Designing an antibody Fv against a heavy-metal-associated domain

Our target, a heavy-metal-associated domain-containing protein: MSEITLNVKGMKCGGCKKRVEDALVSLPGVSSVKIDLKKGEVQVAYDETSTGPEQIRKKIGEAGYQVA

Our starting Fv: VH: QVQLQQSGAELVRAGSSVKMSCKASGYTFTEYYMNWVKQRPGQGLEWIGYILPKSDLSSYNEKFKGKTTLTVDRSSSTAYMQLRSLTSEDAAVYFCAREVFIKSPDDYVDLWSWGQGTTLTVSS VL: DIQMTQTTSSLSASLGDRVTISCRASQDIDKYLNWYQQKPDGTVKLLIYYASSLKSGVPSRFSGSGSGTDYSLTISNLEHEDIATYFCQQLESAPFTFGGGTKLEIK

Predicted starting complex, target first:
């Protein structure tokens, strides 16, 4: 189990939280997602044998948000 | 000017399915989430779910999982909602609403632009 | 789920009046709240977003306020075109829930 915290641009609303959560939970190997809207931070716990930081960043991009 | 043109009123027999449409114009269809909302008289408004047209990423209110399927046709800029196994509880007006995030002074906030609604009547 | 409550289901007022419509959330929604107007023909329009920000093109006699769990929409100098039902919606977390609506009539 690994954990990463990402800075995500444009994610400053309650609906934004939902979109990012939905995208990340669809990614196999993700066990938890915590979002701090005020800081623009996304904390992801994941199984490093199933996924990794690059796949996580890509999935956030597919939801329409940009990782800093 | 953003326009969401929804399909006409439907009268459908209980137990069958219906698929209604929401045709978008005046913006880049693929870039914005499309939400769907149910309105029953006396029951208020209920969020059904959304779909992002460019990736088909969708999410549903748990209450509507199993009842609804959201899809898009990108070539015609049209969103669809299918309701299955219709009952009298499904009789309602259904809206599509495009969601856009705009920048306020220090934040991004949600704005919804609504279609005109599609009335569904269910017959026994 | 966050419950949104509009305790007044209908109200009646006179032209030129000021009315205030209340909306309460079951938990803190941090101003992620929109106000909508639904005309008698069923047309829905956004009035206020982020609790207090006026949508472009909406008359300035509409205003919103509140924070935490308590929010309100104020309509000053009522006009005939204001006959409508007014809904609040929280956008803090899914499912994105709506208040039950407040129907405004002008006598």
């Amino acid at each position: 189990m690994s954990e990463i915290t990402l800075n995500v641009k444009g994610m400053k609303c309650g609906g934004c939280k939902k979109r990012v959560e939905d995208a990340l939970v669809s990614l196999p190997g993700v066990s938890s997602v915590k979002i701090d809207l005020k800081k623009g931070e996304v904390q992801v716990a994941y199984d490093e044998t199933s996924t990794g930081p690059e796949q996580i960043r890509k999935k956030i991009g597919e939801a329409g948000y940009q990782v800093a | 000017q953003v326009q969401l043109q929804q399909s006409g009123a439907e009268l459908v027999r209980a137990g069958s399915s219906v698929k209604m449409s929401c045709k978008a114009s005046g913006y880049t269809f693929t870039e914005y989430y499309m939400n769907w909302v149910k309105q029953r008289p006396g029951q208020g408004l209920e969020w059904i779910g959304y779909i992002l047209p460019k990736s088909d990423l969708s999410s549903y209110n748990e209450k509507f999982k199993g009842k609804t399927t959201l899809t898009v046709d990108r070539s015609s800029s049209t969103a669809y909602m299918q309701l299955r196994s219709l009952t009298s509880e499904d009789a309602a007006v259904y809206f599509c609403a495009r969601e856009v995030f705009i920048k306020s002074p220090d934040d991004y906030v949600d704005l919804w632009s609504w279609g005109q609604g599609t009335t569904l009547t269910v017959s026994s | 789920d966050i419950q949104m409550t509009q305790t007044t289901s209908s109200l009646s007022a006179s032209l030129g009046d000021r009315v205030t419509i209340s909306c309460r959330a079951s938990q803190d929604i941090d101003k992620y709240l929109n106000w909508y107007q639904q005309k008698p023909d069923g047309t829905v329009k956004l009035l206020i977003y982020y609790a207090s920000s006026l949508k472009s093109g909406v008359p300035s006699r509409f205003s919103g306020s509140g924070s935490g769990t308590d929010y309100s929409l104020t309509i000053s100098n009522l006009e005939h075109e204001d006959i409508a039902t007014y809904f609040c919606q929280q956008l803090e977390s899914a499912p994105f829930t709506f208040g039950g609506g407040t129907k405004l009539e002008i006598k």

The site takes in the target's loop around Gly10 to Cys13, the following helix bearing Lys17, Lys18, Arg19 and Asp22, and a neighboring patch from Glu62 to Tyr65. Binder residues carry H: or L: for the heavy or light chain, and target residues have no prefix. Numbering is sequential along each chain.

Every structure and every verdict on binding here comes from computation, not measurement. Each candidate is made from, and compared with, the best design so far, which we call the template.

1. We begin in CDR-H3, where H:Phe101 rests against Cys13, Cys16 and Arg19. Consider H:F101I, which is predicted to leave binding about where it is. The isoleucine only grazes Tyr65, and H:Tyr50 stops packing against Lys18. The phenylalanine's contacts apparently add little that is essential. The template stays.

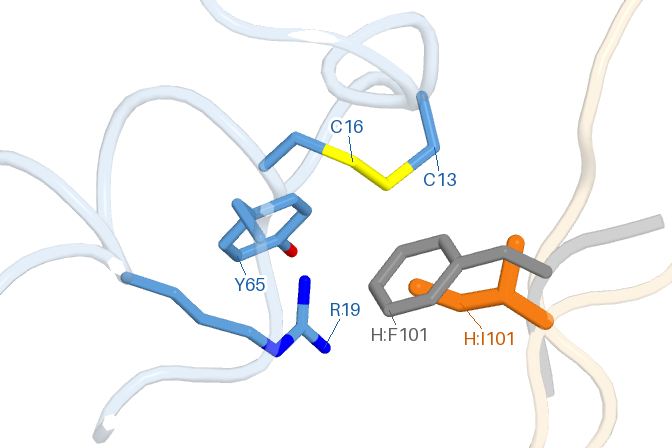
H:F101I beside Cys13, Cys16, Arg19 and Tyr65, with the old side chain gray, the new one orange and target residues blue. Dashes in these pictures mark polar contacts in a single prediction; a bond that most other predictions lack is treated as absent in the text.

2. In CDR-H2, H:Leu57 lies against Ala23 and Ala63. With H:L57S, the binder is expected to grip the target worse. This candidate cannot be placed reliably, so we have no new contacts to inspect. A small polar serine probably cannot cover the alanine methyl groups as leucine does.

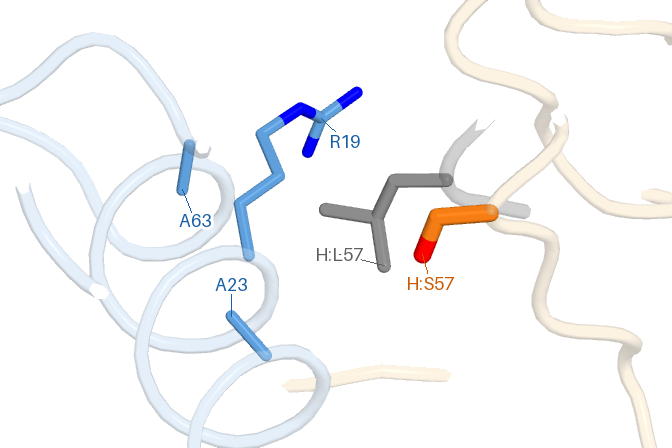
H:L57S with the target's Arg19, Ala23 and Ala63.

3. H:D106E lengthens an acidic CDR-H3 residue that just brushes Lys12. By prediction, this mutant should bind much as the template does. The glutamate finds no lasting partner, while H:Tyr50 loses its packing with Lys18, and L:Tyr32 with Leu37. Extra reach seems to buy nothing, and we keep the aspartate.

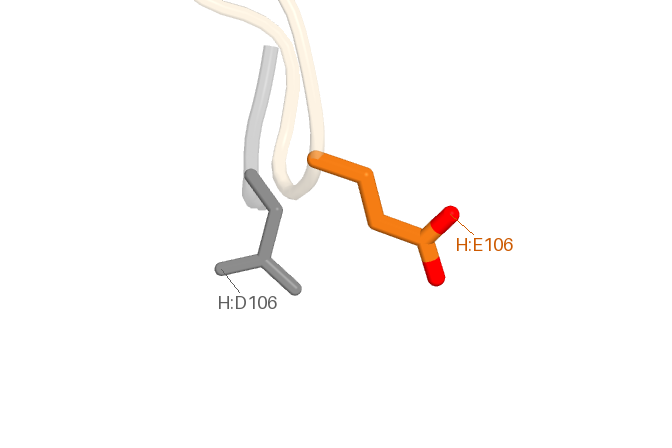
H:D106E, with no target residue near enough to draw.

4. Now H:S55E, H:F101Y and L:F96D come together. H:Ser55 grazes Glu62, H:Phe101 meets Cys13, Cys16 and Arg19, and L:Phe96 in CDR-L3 covers Gly15 and Lys18. As for binding, the model has this candidate holding more loosely. It yields no trustworthy arrangement. Replacing a ring against the helix with a short acid may be costly, but we cannot separate the three substitutions.

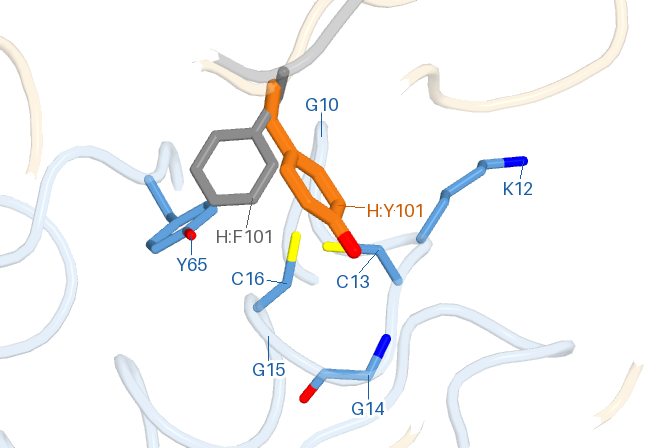
H:F101Y laid onto the template's pose, with Gly10, Lys12 through Cys16, and Tyr65.

5. H:L52N puts an amide in place of a CDR-H2 leucine that leans on Ala63. The computed effect on binding is strongly favorable, and this becomes the template. H:Asn52 hydrogen-bonds to the backbone of Glu62. H:Tyr50 gains a bond to the Lys18 backbone, while H:Tyr33 gives up its bond to that of Ala63. Backbone groups near a helix end often lack partners, which may explain why a compact polar side chain suits this spot.

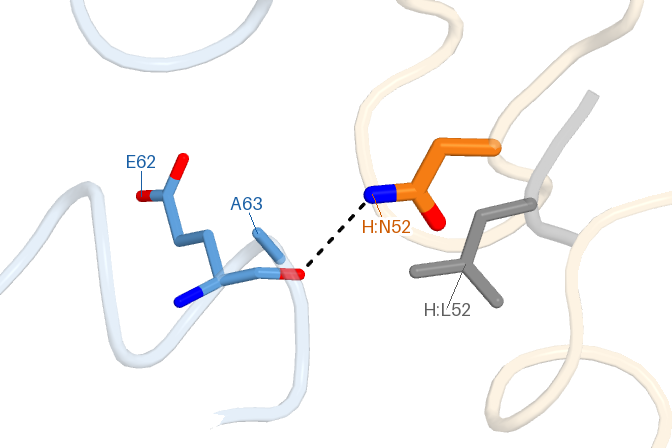
H:L52N next to Glu62 and Ala63.

6. Next come H:S104P, L:Y32F and L:A94G. H:Ser104 has no persistent contact, L:Tyr32 bonds to the Lys12 backbone and touches Cys13, and L:Ala94 sits against Lys18. This form of the binder is predicted to grip far more tightly, so all three substitutions enter the template. L:Phe32 nestles among Lys12, Cys13, Gly14 and Leu37, L:Gly94 only skims Lys18, and H:Pro104 has no regular partner. Elsewhere, framework residue H:Trp47 reaches Lys18, and H:Asp106 and H:Tyr108 gain backbone-to-backbone hydrogen bonds with Gly10. Proline may steady CDR-H3 while phenylalanine improves packing, though no single substitution can claim the gain.

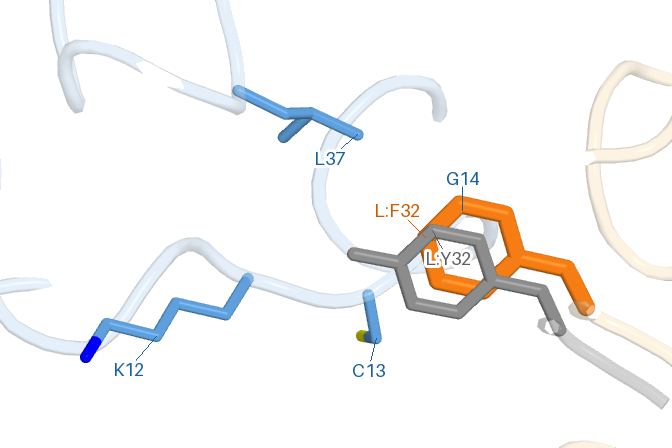
L:Y32F among Lys12, Cys13, Gly14 and Leu37.

7. Consider H:Y50Q, H:S59Q and H:Y108M. H:Tyr50 lies along Lys18 and Arg19, bonding to Asp22 and the Lys18 backbone, and H:Ser59 bonds to Lys18 and Asp22. H:Tyr108 packs against Cys16 and Tyr65 and bonds to the backbones of Gly10 and Gly64. Together the substitutions greatly worsen predicted binding. The Fv sits differently, with both glutamines bonding to Lys17 and the methionine against Lys12. The original arrangement probably depends on some of the replaced side chains.

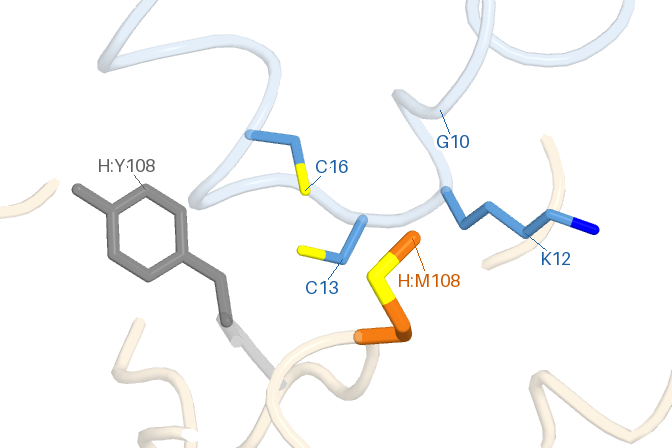
H:Y108M with Gly10, Lys12, Cys13 and Cys16, the old binder laid onto the new pose.

8. Here H:Tyr108 changes alone, amid its contacts with Gly10, Cys16, Gly64 and Tyr65. With H:Y108W, the modelled binder grips the target worse. Tryptophan rests on Gly10 and Lys12 without the tyrosine's hydrogen bonds. H:Phe101 picks up Tyr65, but H:Asp106 loses its bond to Gly10. The larger ring, which lacks a hydroxyl, seems unable to take the tyrosine's seat.

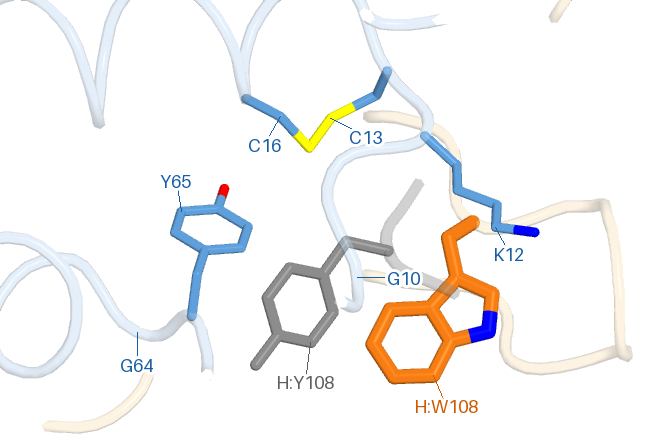
H:Y108W with Gly10, Lys12, Cys13, Cys16, Gly64 and Tyr65.

9. We return to H:Asp106, whose backbone now pairs with that of Gly10. The H:D106L mutant is expected to bind less avidly than the template. Leucine makes no sustained contact, although H:Tyr33 regains its bond to the Ala63 backbone. Since the lost bond belongs to the main chain, the effect is probably indirect: aspartate may favor a loop shape that leucine does not.

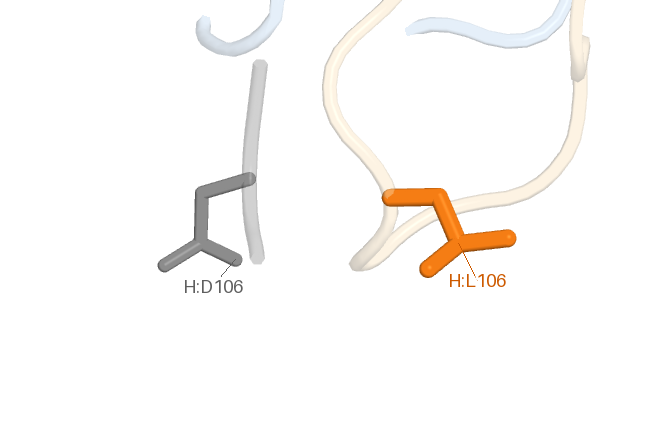
H:D106L, the old binder laid onto the new pose, with no target residue close enough to show.

10. This candidate combines H:N52F, L:E92K and L:F96P. H:Asn52 bonds to the Glu62 backbone, L:Glu92 holds Lys17 through a salt bridge and a backbone hydrogen bond, and L:Phe96 lies against Lys18. On binding, the prediction is a far looser hold. The Fv shifts: H:Phe52 covers Glu62, Ala63 and Gly64, L:Lys92 finds no stable contact, and L:Pro96 scarcely reaches Lys18. H:Tyr33 and H:Ser55 gain bonds to the backbones of Ala63 and Glu62, respectively, but H:Tyr50 lets go of Lys18, and H:Leu57 of Asp22. Placing a positive charge near Lys17 is one plausible cost among several.

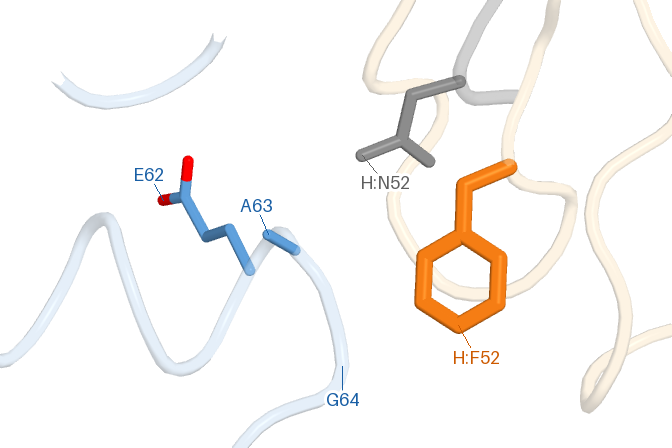
H:N52F beside Glu62, Ala63 and Gly64.

11. Now take H:N52Y, L:F32Y and L:F96D. In the template, H:Asn52 bonds to the Glu62 backbone, L:Phe32 touches Lys12, Cys13, Gly14 and Leu37, and L:Phe96 meets Lys18. The computed effect on binding is strongly unfavorable. H:Tyr52 spreads over Glu62 to Gly64, L:Tyr32 keeps only Cys13, and L:Asp96 has no dependable contact. The gains and losses elsewhere repeat those of the previous candidate. A ring at H:52, or the missing ring at L:96, may draw the binder off Lys18, but neither change is tested alone.

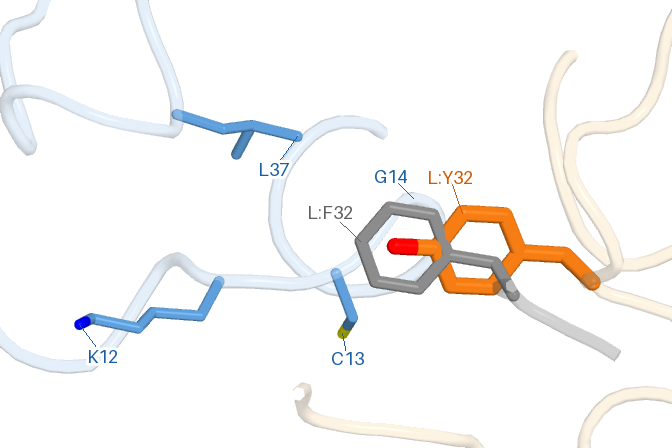
L:F32Y with Lys12, Cys13, Gly14 and Leu37.

12. H:Y33M, H:Y50E and L:F96D replace three aromatics. H:Tyr33 rests on Arg19 and Ala63, H:Tyr50 engages Lys18, Arg19 and Asp22, and L:Phe96 flanks Lys18. This form is predicted to grip far less tightly, and no convincing placement emerges. Acids might look like natural partners for this basic stretch, but lysine and arginine also have long hydrocarbon stems that rings can cover. Losing that cover may hurt, and H:Glu50 could also repel Asp22.

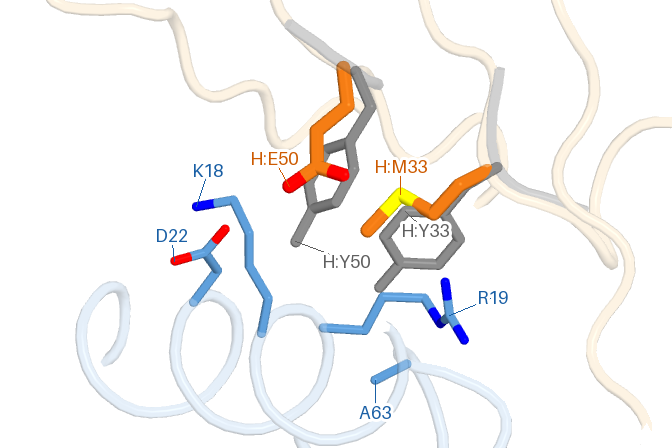
H:Y50E and H:Y33M laid onto the template's pose, with Lys18, Arg19, Asp22 and Ala63.

13. In CDR-H2, H:Lys54 makes only glancing contact with Glu62. Consider H:K54R, which leaves predicted binding about the same. Arginine settles against Glu62, while H:Asp106 loses its backbone bond to Gly10. The gain and loss may offset each other, and the template keeps its lysine.

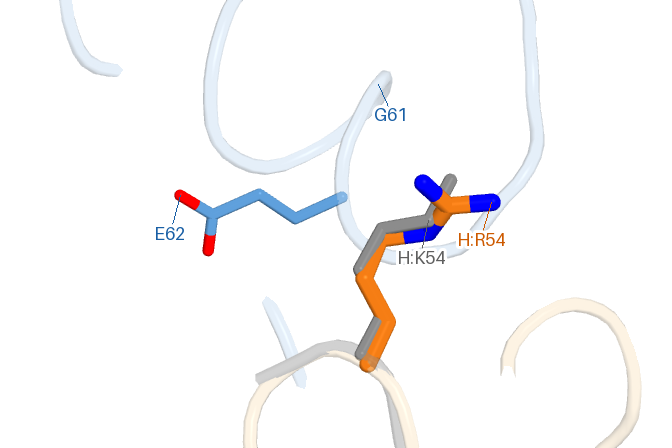
H:K54R near Gly61 and Glu62.

14. H:Asp107 in CDR-H3 lies against Lys12. With H:D107I, the binder is expected to grip the target worse. Isoleucine contacts Gly10 and Tyr65 instead. Its neighbors H:Asp106 and H:Tyr108 lose their backbone bonds to Gly10, and H:Tyr108 leaves Cys16. The hydrophobic side chain appears to find its own packing at the expense of the loop's alignment.

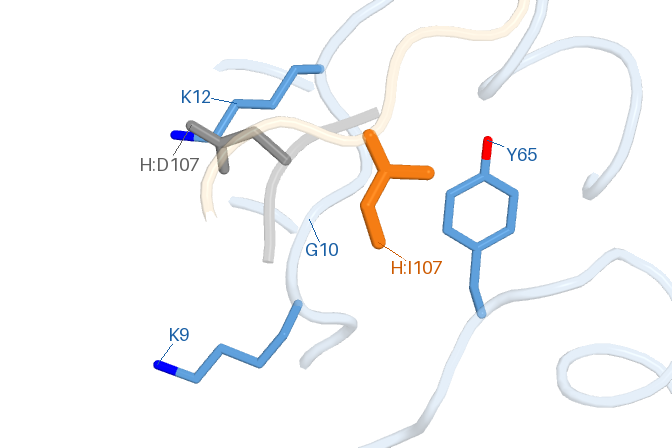
H:D107I with Lys9, Gly10, Lys12 and Tyr65.

15. Take H:S55G, H:Y108V and H:V109L together. H:Ser55 and H:Val109 lightly touch Glu62 and Cys13, respectively, while H:Tyr108 engages Gly10, Cys16, Gly64 and Tyr65. By prediction, this mutant should bind less avidly than the template. H:Val108 only packs against Gly10, and the other two new residues have no consistent contact. The backbone bonds from H:Asp106 to Gly10 and from L:Glu92 to Lys17 also disappear. Losing the tyrosine is a likely contributor, given candidate 8, but it is not isolated here.

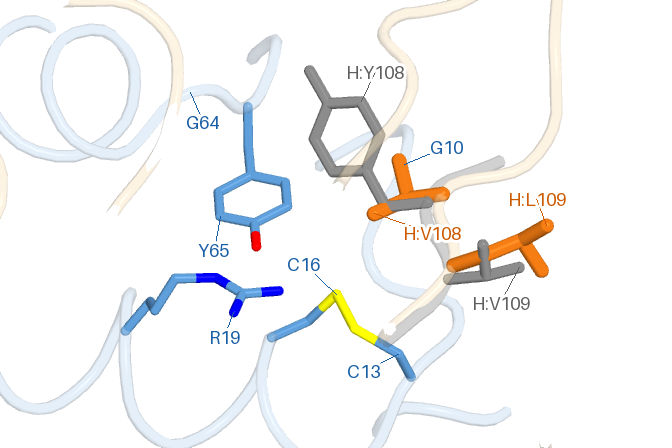
H:Y108V and H:V109L with Gly10, Cys13, Cys16, Arg19, Gly64 and Tyr65.

The best design overall is candidate 6, carrying H:L52N, H:S104P, L:Y32F and L:A94G. Its interface is modelled with confidence, and it is predicted to bind far better than the starting Fv.

Its sequence: VH: QVQLQQSGAELVRAGSSVKMSCKASGYTFTEYYMNWVKQRPGQGLEWIGYINPKSDLSSYNEKFKGKTTLTVDRSSSTAYMQLRSLTSEDAAVYFCAREVFIKPPDDYVDLWSWGQGTTLTVSS VL: DIQMTQTTSSLSASLGDRVTISCRASQDIDKFLNWYQQKPDGTVKLLIYYASSLKSGVPSRFSGSGSGTDYSLTISNLEHEDIATYFCQQLESGPFTFGGGTKLEIK

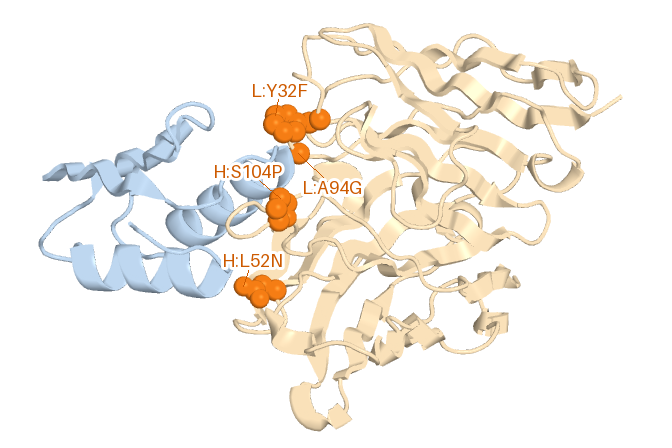
The whole final complex, with the target pale blue, the binder pale orange and side chains that differ from the start as orange spheres.

So what does this target want? Along its charged helix, the predictions favor aromatic cover together with well-placed polar partners. H:Tyr33, H:Trp47, H:Tyr50 and L:Phe96 cover Lys18 and Arg19, while H:Tyr50 and H:Ser59 bond to Asp22. Acids at H:99 and H:110 pair with Arg19, and one at L:92 pairs with Lys17. These roles rest on modelled contacts and, for some, on combined substitutions. Single substitutions speak more directly for a hydrophobic leucine at H:57 and for asparagine at H:52, facing the Glu62 backbone.

At the target's loop, the predictions favor a CDR-H3 whose backbone pairs with Gly10, with aspartates at H:106 and H:107 and tyrosine at H:108. H:Pro104, L:Phe32 and L:Gly94 are favored as a set. The changes to avoid, on these predictions, are hydrophobic replacements for those aspartates, a larger ring at H:108, serine at H:57, and combinations that put a ring at H:52 or strip the aromatics from around Lys18 and Arg19.